# A nanobody against a DUF3168 protein from Paenibacillus

Our target was a DUF3168 domain-containing protein from Paenibacillus, possibly just one domain of it. The site lay across two helical stretches and their adjoining loops, and offered a mixture of small, greasy and acidic side chains.

The target sequence: MSVIDDMVEIEAYIKALFPAAITGKQVIDEQPPANSFYIRMLNEDRETETRYHFRIDRTYQIVHFAERPDTVLANMQTIGDAVYQNEHIGPIRINGFSVSQPTMTENDLFVIIGILDTSIRQARAQETYPKINHIGVRRI

The starting nanobody: QVQLQESGGGLVQPGGSLRLSCAASGSDFSSYYYGWYRQPPGKQREWVATILGTTFKNYADSVKGRFAISRDNAKNTVYLQMNDLKPEDTAVYYCNAHRGRTESWGQGTQVTVSS

A model of the two together, with the target as the first chain:
């Protein structure tokens, strides 16, 4: 599952929580509108879990702009409460969610940043070996 | 994809109540995010309510406290209970389902609030 697929799933989740909000991916507008959310990928790591599966760990940034600091904080708390209850966004497992303090921007909006720690488990390609009478299925 | 069919609309007096139903057919009912939208006469479609899973619900300010969204996973159905109806609630009501790149709309059901 690609970074783009992840961002599409996360965007759909944000739109479900905040249907009136403006959303964007990767690029933040020079003058972001109030009531907007932007999803950005920060980091990706691949880790071996078993010889049959590996884990793709990705960190996503949710950047939220609004006119008031309590608004951006409350909206991030709504996201945090939702992901804590479900532990998933579509096929994406959520391992953690952390939120910054609100800060004022140059355009008299407040911005807050949420960090989503995510993982997806991926199967490895398997080698096929001939079976022999007394030897069981080999997992390689 | 999920297919959506709304029902339960009609003519009602101000202060009355209606319950709209959105029957979903197809696979993966529980994987979608569901919402209700409405289109008043001569106006653009506007958001009314959203349900995420079974517990997270959100409403437009104009309907908060009067409308309640819910779902029944056994029946693959989403509901909108509309109480204390006002003339300004007159609209075609649409059910929406979306997930990832997929979005589906119902055909709509007419709600008319008139004395």
């Amino acid at each position: 599952m690609s970074v783009i697929d992840d961002m599409v799933e996360i965007e759909a989740y944000i739109k479900a929580l905040f249907p009136a909000a403006i959303t964007g991916k990767q690029v933040i507008d020079e003058q972001p509108p109030a009531n907007s959310f932007y999803i950005r990928m920060l980091n990706e790591d691949r880790e071996t879990e078993t010889r049959y599966h590996f884990r793709i760990d990705r960190t996503y940034q949710i950047v939220h702009f609004a006119e008031r600091p309590d608004t951006v904080l409350a909206n991030m708390q709504t996201i945090g409460d939702a992901v804590y209850q479900n532990e998933h966004i579509g096929p994406i497992r959520i391992n953690g969610f952390s939120v910054s303090q609100p800060t004022m921007t140059e355009n008299d909006l407040f911005v807050i940043i949420g960090i989503l720690d995510t993982s997806i488990r991926q199967a490895r390609a398997q080698e096929t070996y001939p079976k022999i009478n007394h030897i069981g299925v080999r997992r390689i | 994809q999920v297919q959506l069919q709304e029902s339960g609309g009609g003519l009602v007096q101000p202060g009355g109540s209606l319950r709209l139903s959105c029957a979903a057919s197809g696979s993966d009912f529980s994987s979608y995010y569901y919402g209700w939208y409405r289109q008043p006469p001569g106006k653009q479609r506007e958001w009314v309510a959203t349900i995420l899973g079974t517990t997270f619900k959100n409403y437009a300010d104009s309907v908060k406290g009067r409308f309640a969204i819910s779902r029944d996973n056994a029946k693959n159905t989403v509901y909108l209970q509309m109480n204390d109806l006002k003339p300004e609630d007159t609209a075609v009501y649409y059910c929406n389902a979306h997930r990832g790149r997929t979005e589906s709309w119902g055909q709509g059901t007419q709600v008319t609030v008139s004395s």

Residues are numbered sequentially along each chain, with no antibody scheme. Every structure and binding effect here came from computation, not experiment.

On the target, one stretch ran from Ile4 to Leu17, followed by a loop carrying Phe18 and Pro19. The other ran from Thr78 to Gln85, followed by Asn86, Ile89 and Gly90. At each step we will compare a mutated nanobody with the reference, meaning the best design up to that point.

## The middle of the site

We began with L52F, in CDR2, which came out behind in the prediction. The nanobody's Leu52 had rested against the target's Tyr13 and Leu17, and phenylalanine kept both while also reaching Ala16. The added contact brought no benefit, perhaps because a rigid ring fitted this spot less comfortably.

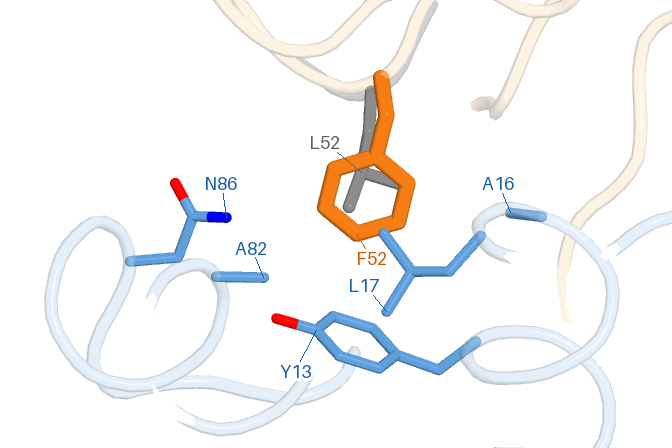
L52F near the target's Tyr13, Ala16 and Leu17, with the old side chain in gray, the new one in orange and target residues in blue. In every panel, a dashed line is a polar contact in that particular model; only those that persist from model to model count as bonds in the text.

Next came Y33F, in CDR1, and it fell far behind. Tyr33 had covered the target's Ala12, Tyr13 and Ala16, whereas the variant could not be placed reliably. Only a hydroxyl had gone, which suggested that this polar tip mattered.

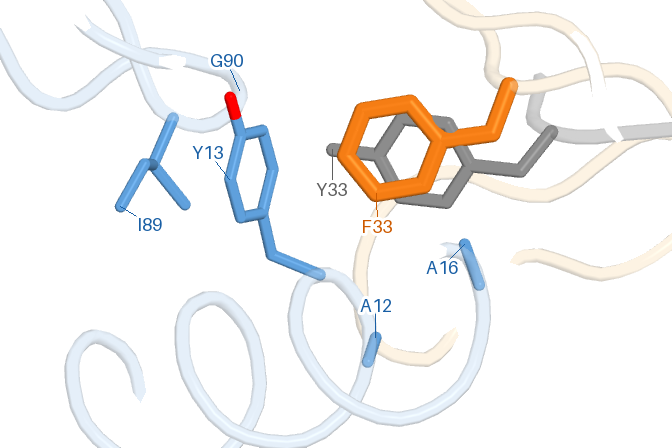
Y33F with the target's Ala12, Tyr13, Ala16 and Gly90.

## CDR3 and CDR1 along the first helix

With T102D, in CDR3, the prediction stayed about level. Neither threonine nor aspartate made lasting contact with the target, so the new charge had no obvious partner. The reference kept its threonine.

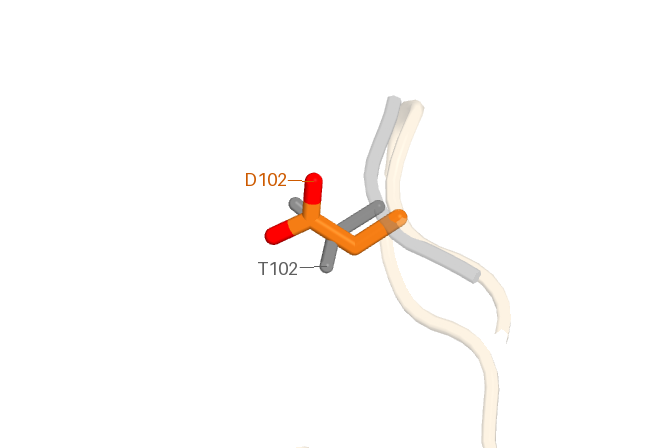
T102D, with no target residue close enough to be drawn.

G100S, in the same loop, came out behind. Gly100 had just brushed the target's Val8, Glu9 and Ala12, and with serine the docking became uncertain. There may have been little room for a side chain, or the loop may have needed glycine's backbone freedom.

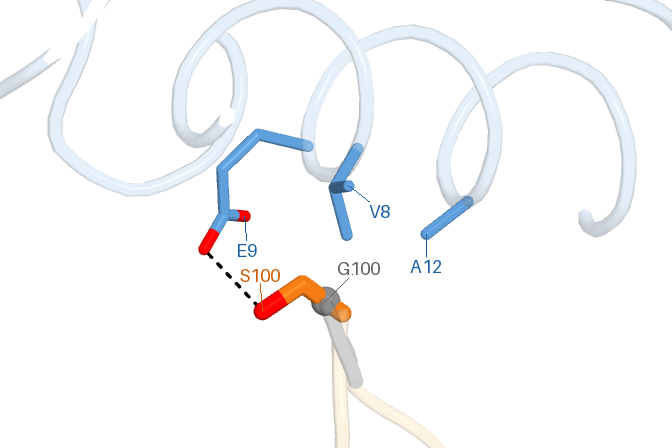
G100S beside the target's Val8, Glu9 and Ala12.

Back in CDR1, Y33W trailed the reference by a wide margin. Tyrosine's seat on the target's Ala12, Tyr13 and Ala16 gave way to no dependable arrangement. Tryptophan is aromatic too, but bulkier, and its polar group points elsewhere.

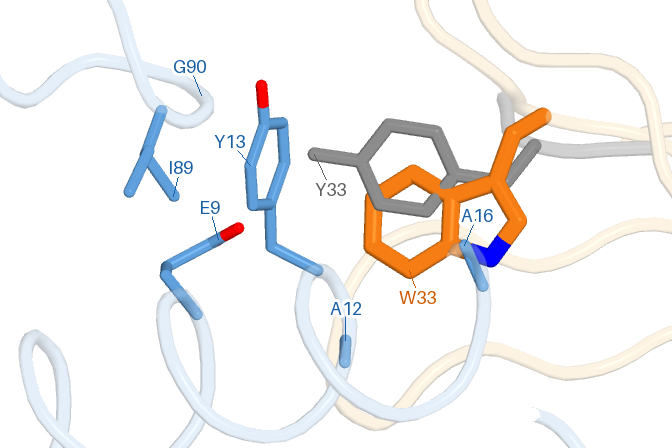
Y33W, laid onto the earlier design's pose, with the target's Ala12, Tyr13 and Ala16.

The prediction put G100R far behind. One might have expected arginine to suit the target's nearby Glu9, yet glycine's light touch was replaced by an unsettled complex. Together with serine, this suggested that the position tolerated side chains poorly, and a long one especially so.

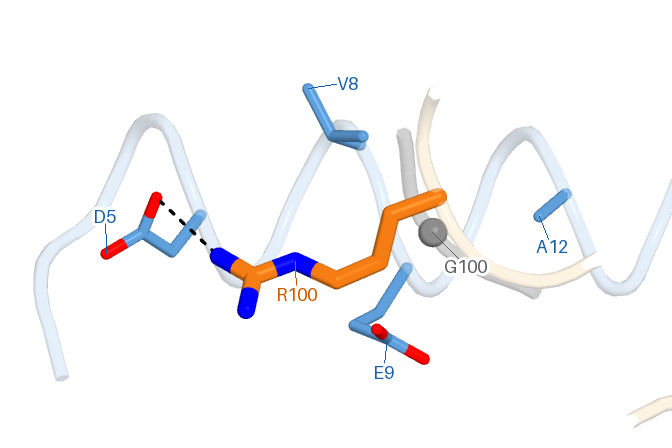
G100R near the target's Asp5, Val8, Glu9 and Ala12.

## The flanks of the first helix

The CDR2 pair T50F/L52H ended up far behind. Thr50 had sat against the target's Ala16, and Leu52 against Tyr13 and Leu17, but the variant had no trustworthy placement. Crowding by phenylalanine or the polarity of histidine could each have been responsible.

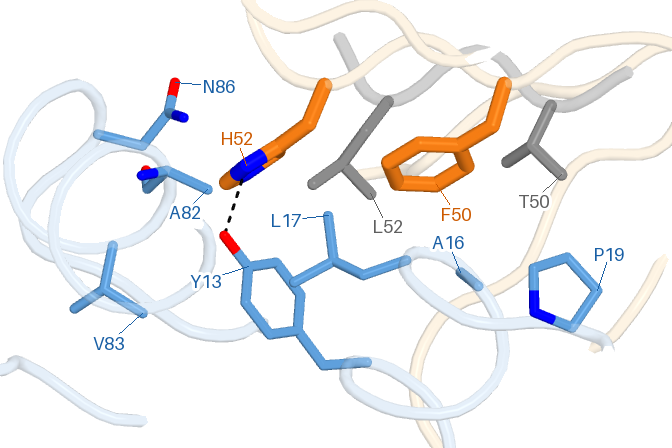
T50F/L52H with the target's Tyr13, Ala16, Leu17 and Pro19.

R99T/R101L, in CDR3, also came out well behind in the prediction. Arg99 had formed a salt bridge with the target's Glu9 and touched Gly90, while Arg101 paired with Asp5 and leaned on Val8. Without them, no clear binding mode emerged. Removing both positive charges opposite an acidic patch was a plausible cause, though their shares could not be separated.

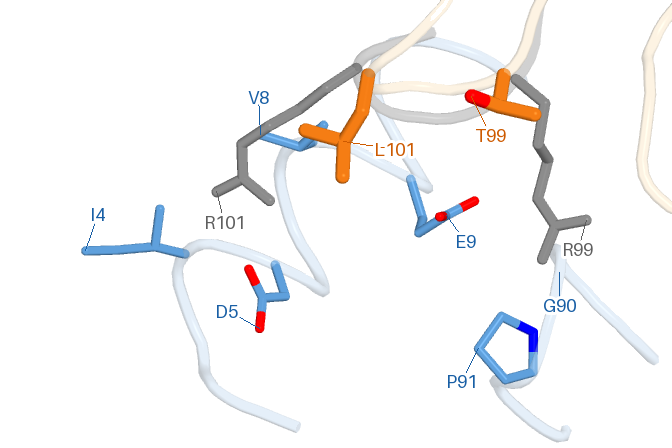
R99T/R101L near the target's Asp5, Val8, Glu9 and Gly90.

## The end of the helix and the Ala12 patch

Then came N58R, in CDR2, which came out ahead in the prediction. Asn58 had hydrogen-bonded to the backbone of the target's Leu17. Arginine kept that bond and also lay against Leu17, Phe18 and Thr78. Its long chain apparently supplied packing while its tip still served as a donor, and this design became the reference.

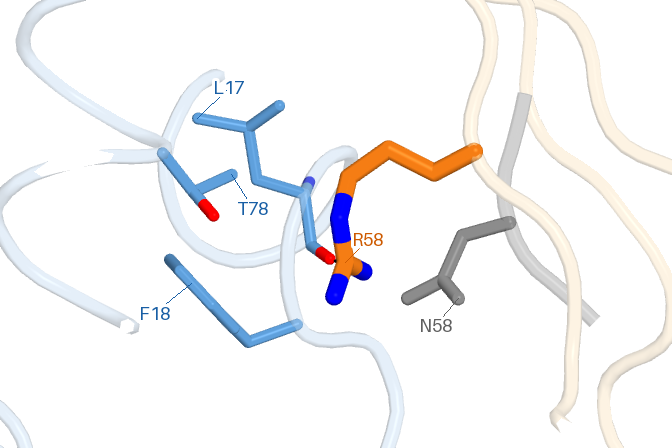
N58R with the target's Leu17, Phe18 and Thr78.

R58S/H98V dropped far behind that new reference. Arg58 had made the contacts we just saw, and His98, in CDR3, had touched the target's Ala12 and Ala16 and bonded to the Ala12 backbone. The variant's position was unreliable. Both replacements were shorter, so either may have failed to reach.

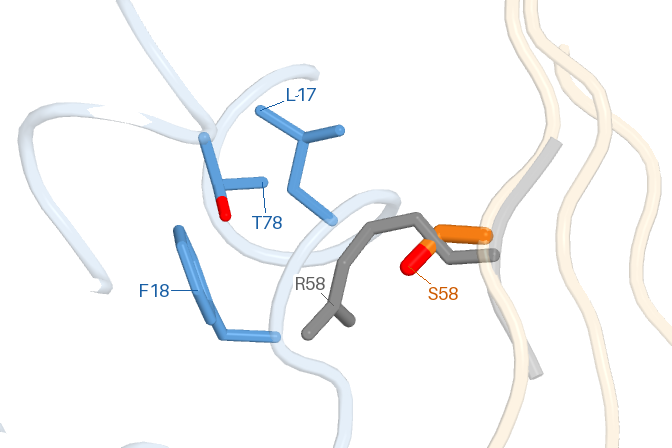
R58S beside the target's Leu17, Phe18 and Thr78.

H98L/T102D moved ahead in the prediction. Leu98 gave up histidine's backbone bond but kept the contacts with the target's Ala12 and Ala16 and added Lys15. Asp102 still had no steady partner, while the nanobody's Thr55 gained a hydrogen bond to the target's Gln85. Because T102D alone had changed little earlier, leucine was the likelier cause, its greasy side chain suiting the two alanines. Both mutations were carried forward.

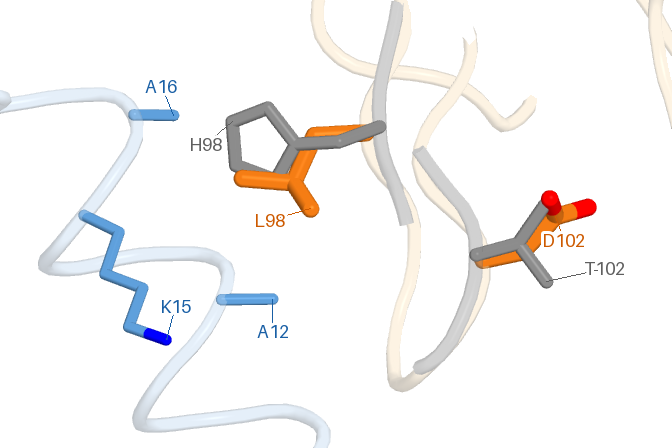
H98L/T102D with the target's Ala12, Lys15 and Ala16.

## CDR2 and CDR3 across both helices

L52K left the design far behind. Leucine's contacts with the target's Tyr13 and Leu17 gave way to an ill-defined complex, probably because a charged amine is costly to bury among such residues.

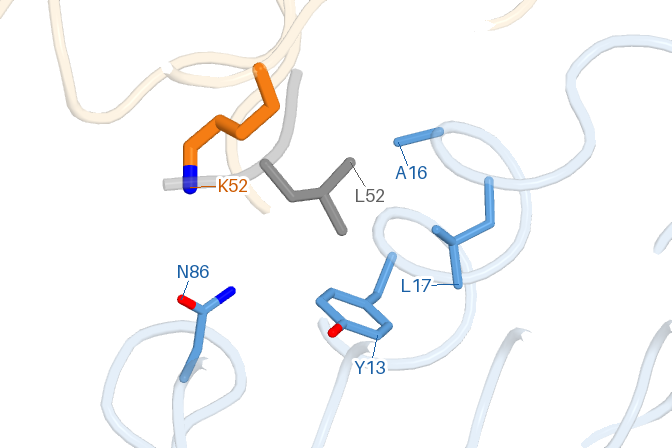
L52K near the target's Tyr13, Ala16 and Leu17.

For R99P, too, the prediction fell far behind. By now the nanobody's Arg99 only grazed the target's Glu9 and Ala12, so lost contacts hardly explained why the variant failed to settle. Proline may have distorted CDR3, or the positive charge may still have helped from a distance.

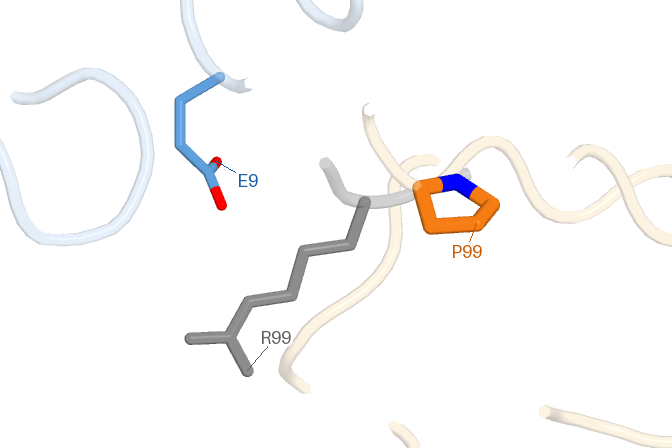
R99P beside the target's Glu9.

T55H, in CDR2, came out roughly even. Threonine's hydrogen bond to the target's Gln85 dwindled to a faint touch with histidine, which suggested that the bond contributed little. The reference stood.

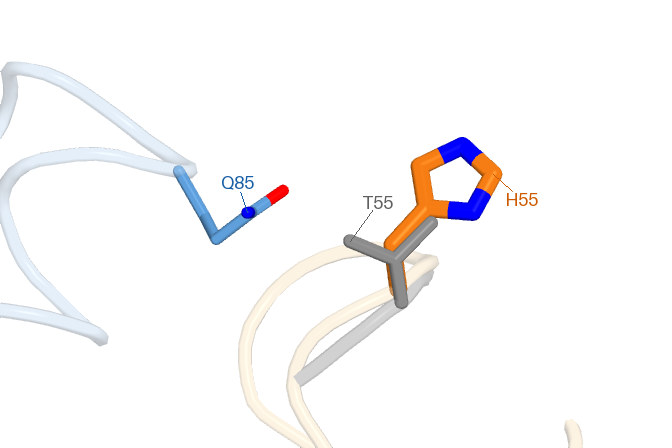
T55H beside the target's Gln85.

L52V likewise drew level in the prediction and was not kept. Valine held on to the target's Tyr13 but lost Leu17, while the nanobody's Arg99 picked up contact with Gly90. A smaller aliphatic residue thus seemed acceptable where a ring or a charge had not been.

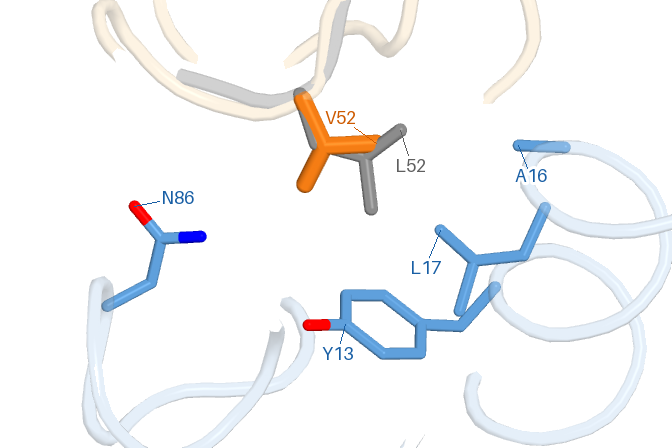
L52V with the target's Tyr13, Ala16 and Leu17.

## Around Tyr13 and the edges of the site

Y33L came out a long way behind. Leucine still touched the target's Tyr13 and Ala16 but lost Ala12. Like phenylalanine and tryptophan, it lacked tyrosine's particular combination of a ring and a terminal hydroxyl.

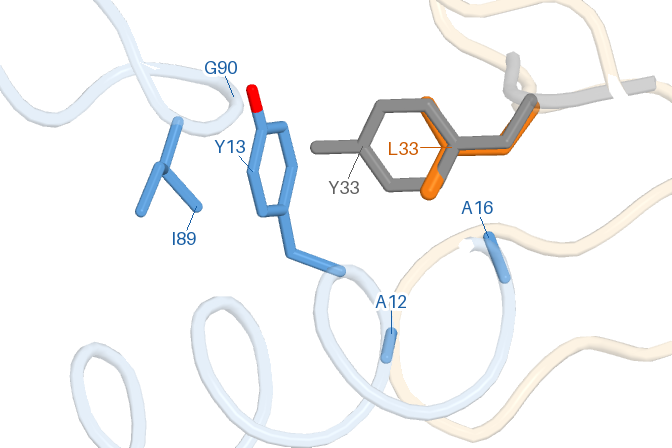
Y33L with the target's Ala12, Tyr13 and Ala16.

With G53Q, in CDR2, the prediction came out ahead. Gly53 had made no lasting contact, and glutamine only skimmed the target's Asn86 and Gly90. However, the nanobody's Thr54 now rested against Gln85 and Asn86, while Thr55 lost its bond to Gln85. The benefit may therefore have come from a resettled loop, and this design became the reference.

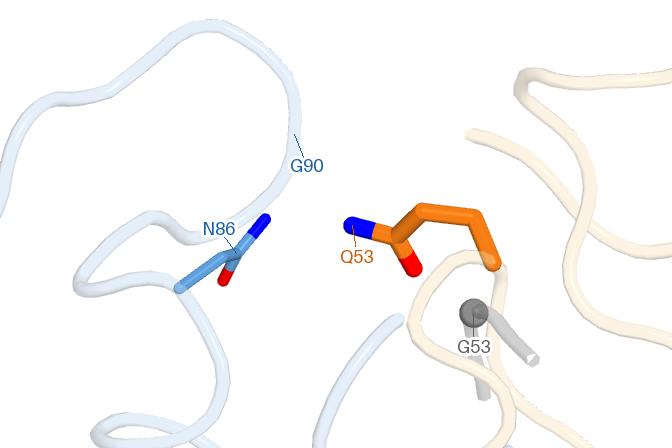
G53Q near the target's Asn86 and Gly90.

L52P/R101W landed far behind. Pro52 only brushed the target's Ala16 and Leu17, losing leucine's hold on Tyr13. Trp101 touched Ile4 and Val8, but traded the salt bridge with Asp5 for a hydrogen bond. Elsewhere, the nanobody's Phe56 lost the target's Gln85, and its Leu98 lost Ala16. The interface seemed to have loosened, and either mutation could have done it.

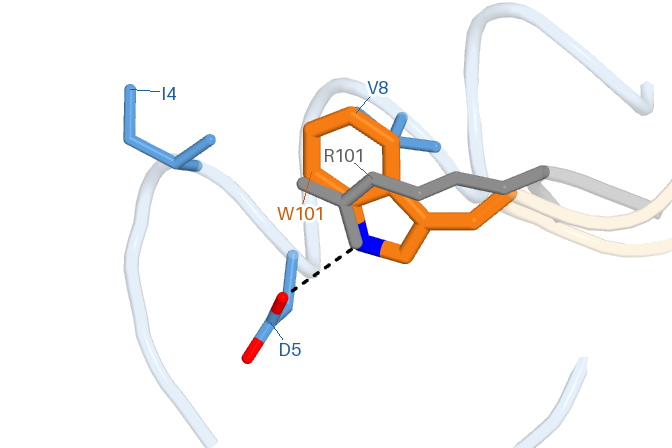
R101W with the target's Ile4, Asp5 and Val8.

## The whole interface

The best design carried G53Q/N58R/H98L/T102D. It came out far ahead of the start in the prediction, with a confidently modelled interface.

Its sequence: QVQLQESGGGLVQPGGSLRLSCAASGSDFSSYYYGWYRQPPGKQREWVATILQTTFKRYADSVKGRFAISRDNAKNTVYLQMNDLKPEDTAVYYCNALRGRDESWGQGTQVTVSS

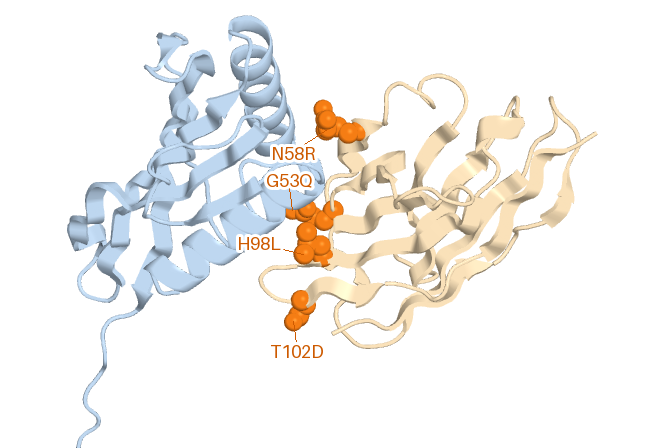
The whole final complex, with the target in pale blue, the binder in pale orange and the side chains that differ from the start as orange spheres.

So what did this target want? At the centre, the predictions favored tyrosine at nanobody position 33, covering the target's Ala12, Tyr13 and Ala16. In the final model it also hydrogen-bonded to the Gly90 backbone, which may explain why no substitute matched it. Beside it, they favored modest aliphatic side chains: leucine or valine at 52, against the target's Tyr13, and probably leucine at 98, over Ala12, Lys15 and Ala16.

Towards the edges, they favored arginine at 58, which both bonded to the target's Leu17 backbone and packed around it, and glutamine at 53. Arg101 remained paired with the target's Asp5, although it was never changed alone. The nanobody's Thr50 held the target's Ala16, its Thr54 and Phe56 lay along the second helix, and framework Tyr37 and Trp47 met the target's Pro19. None of these was tested singly either.

The predictions argued against replacing the nanobody's Tyr33 or Gly100, putting phenylalanine or lysine at 52, putting proline at 99, and removing both CDR3 arginines. Positions 55 and 102 appeared more forgiving.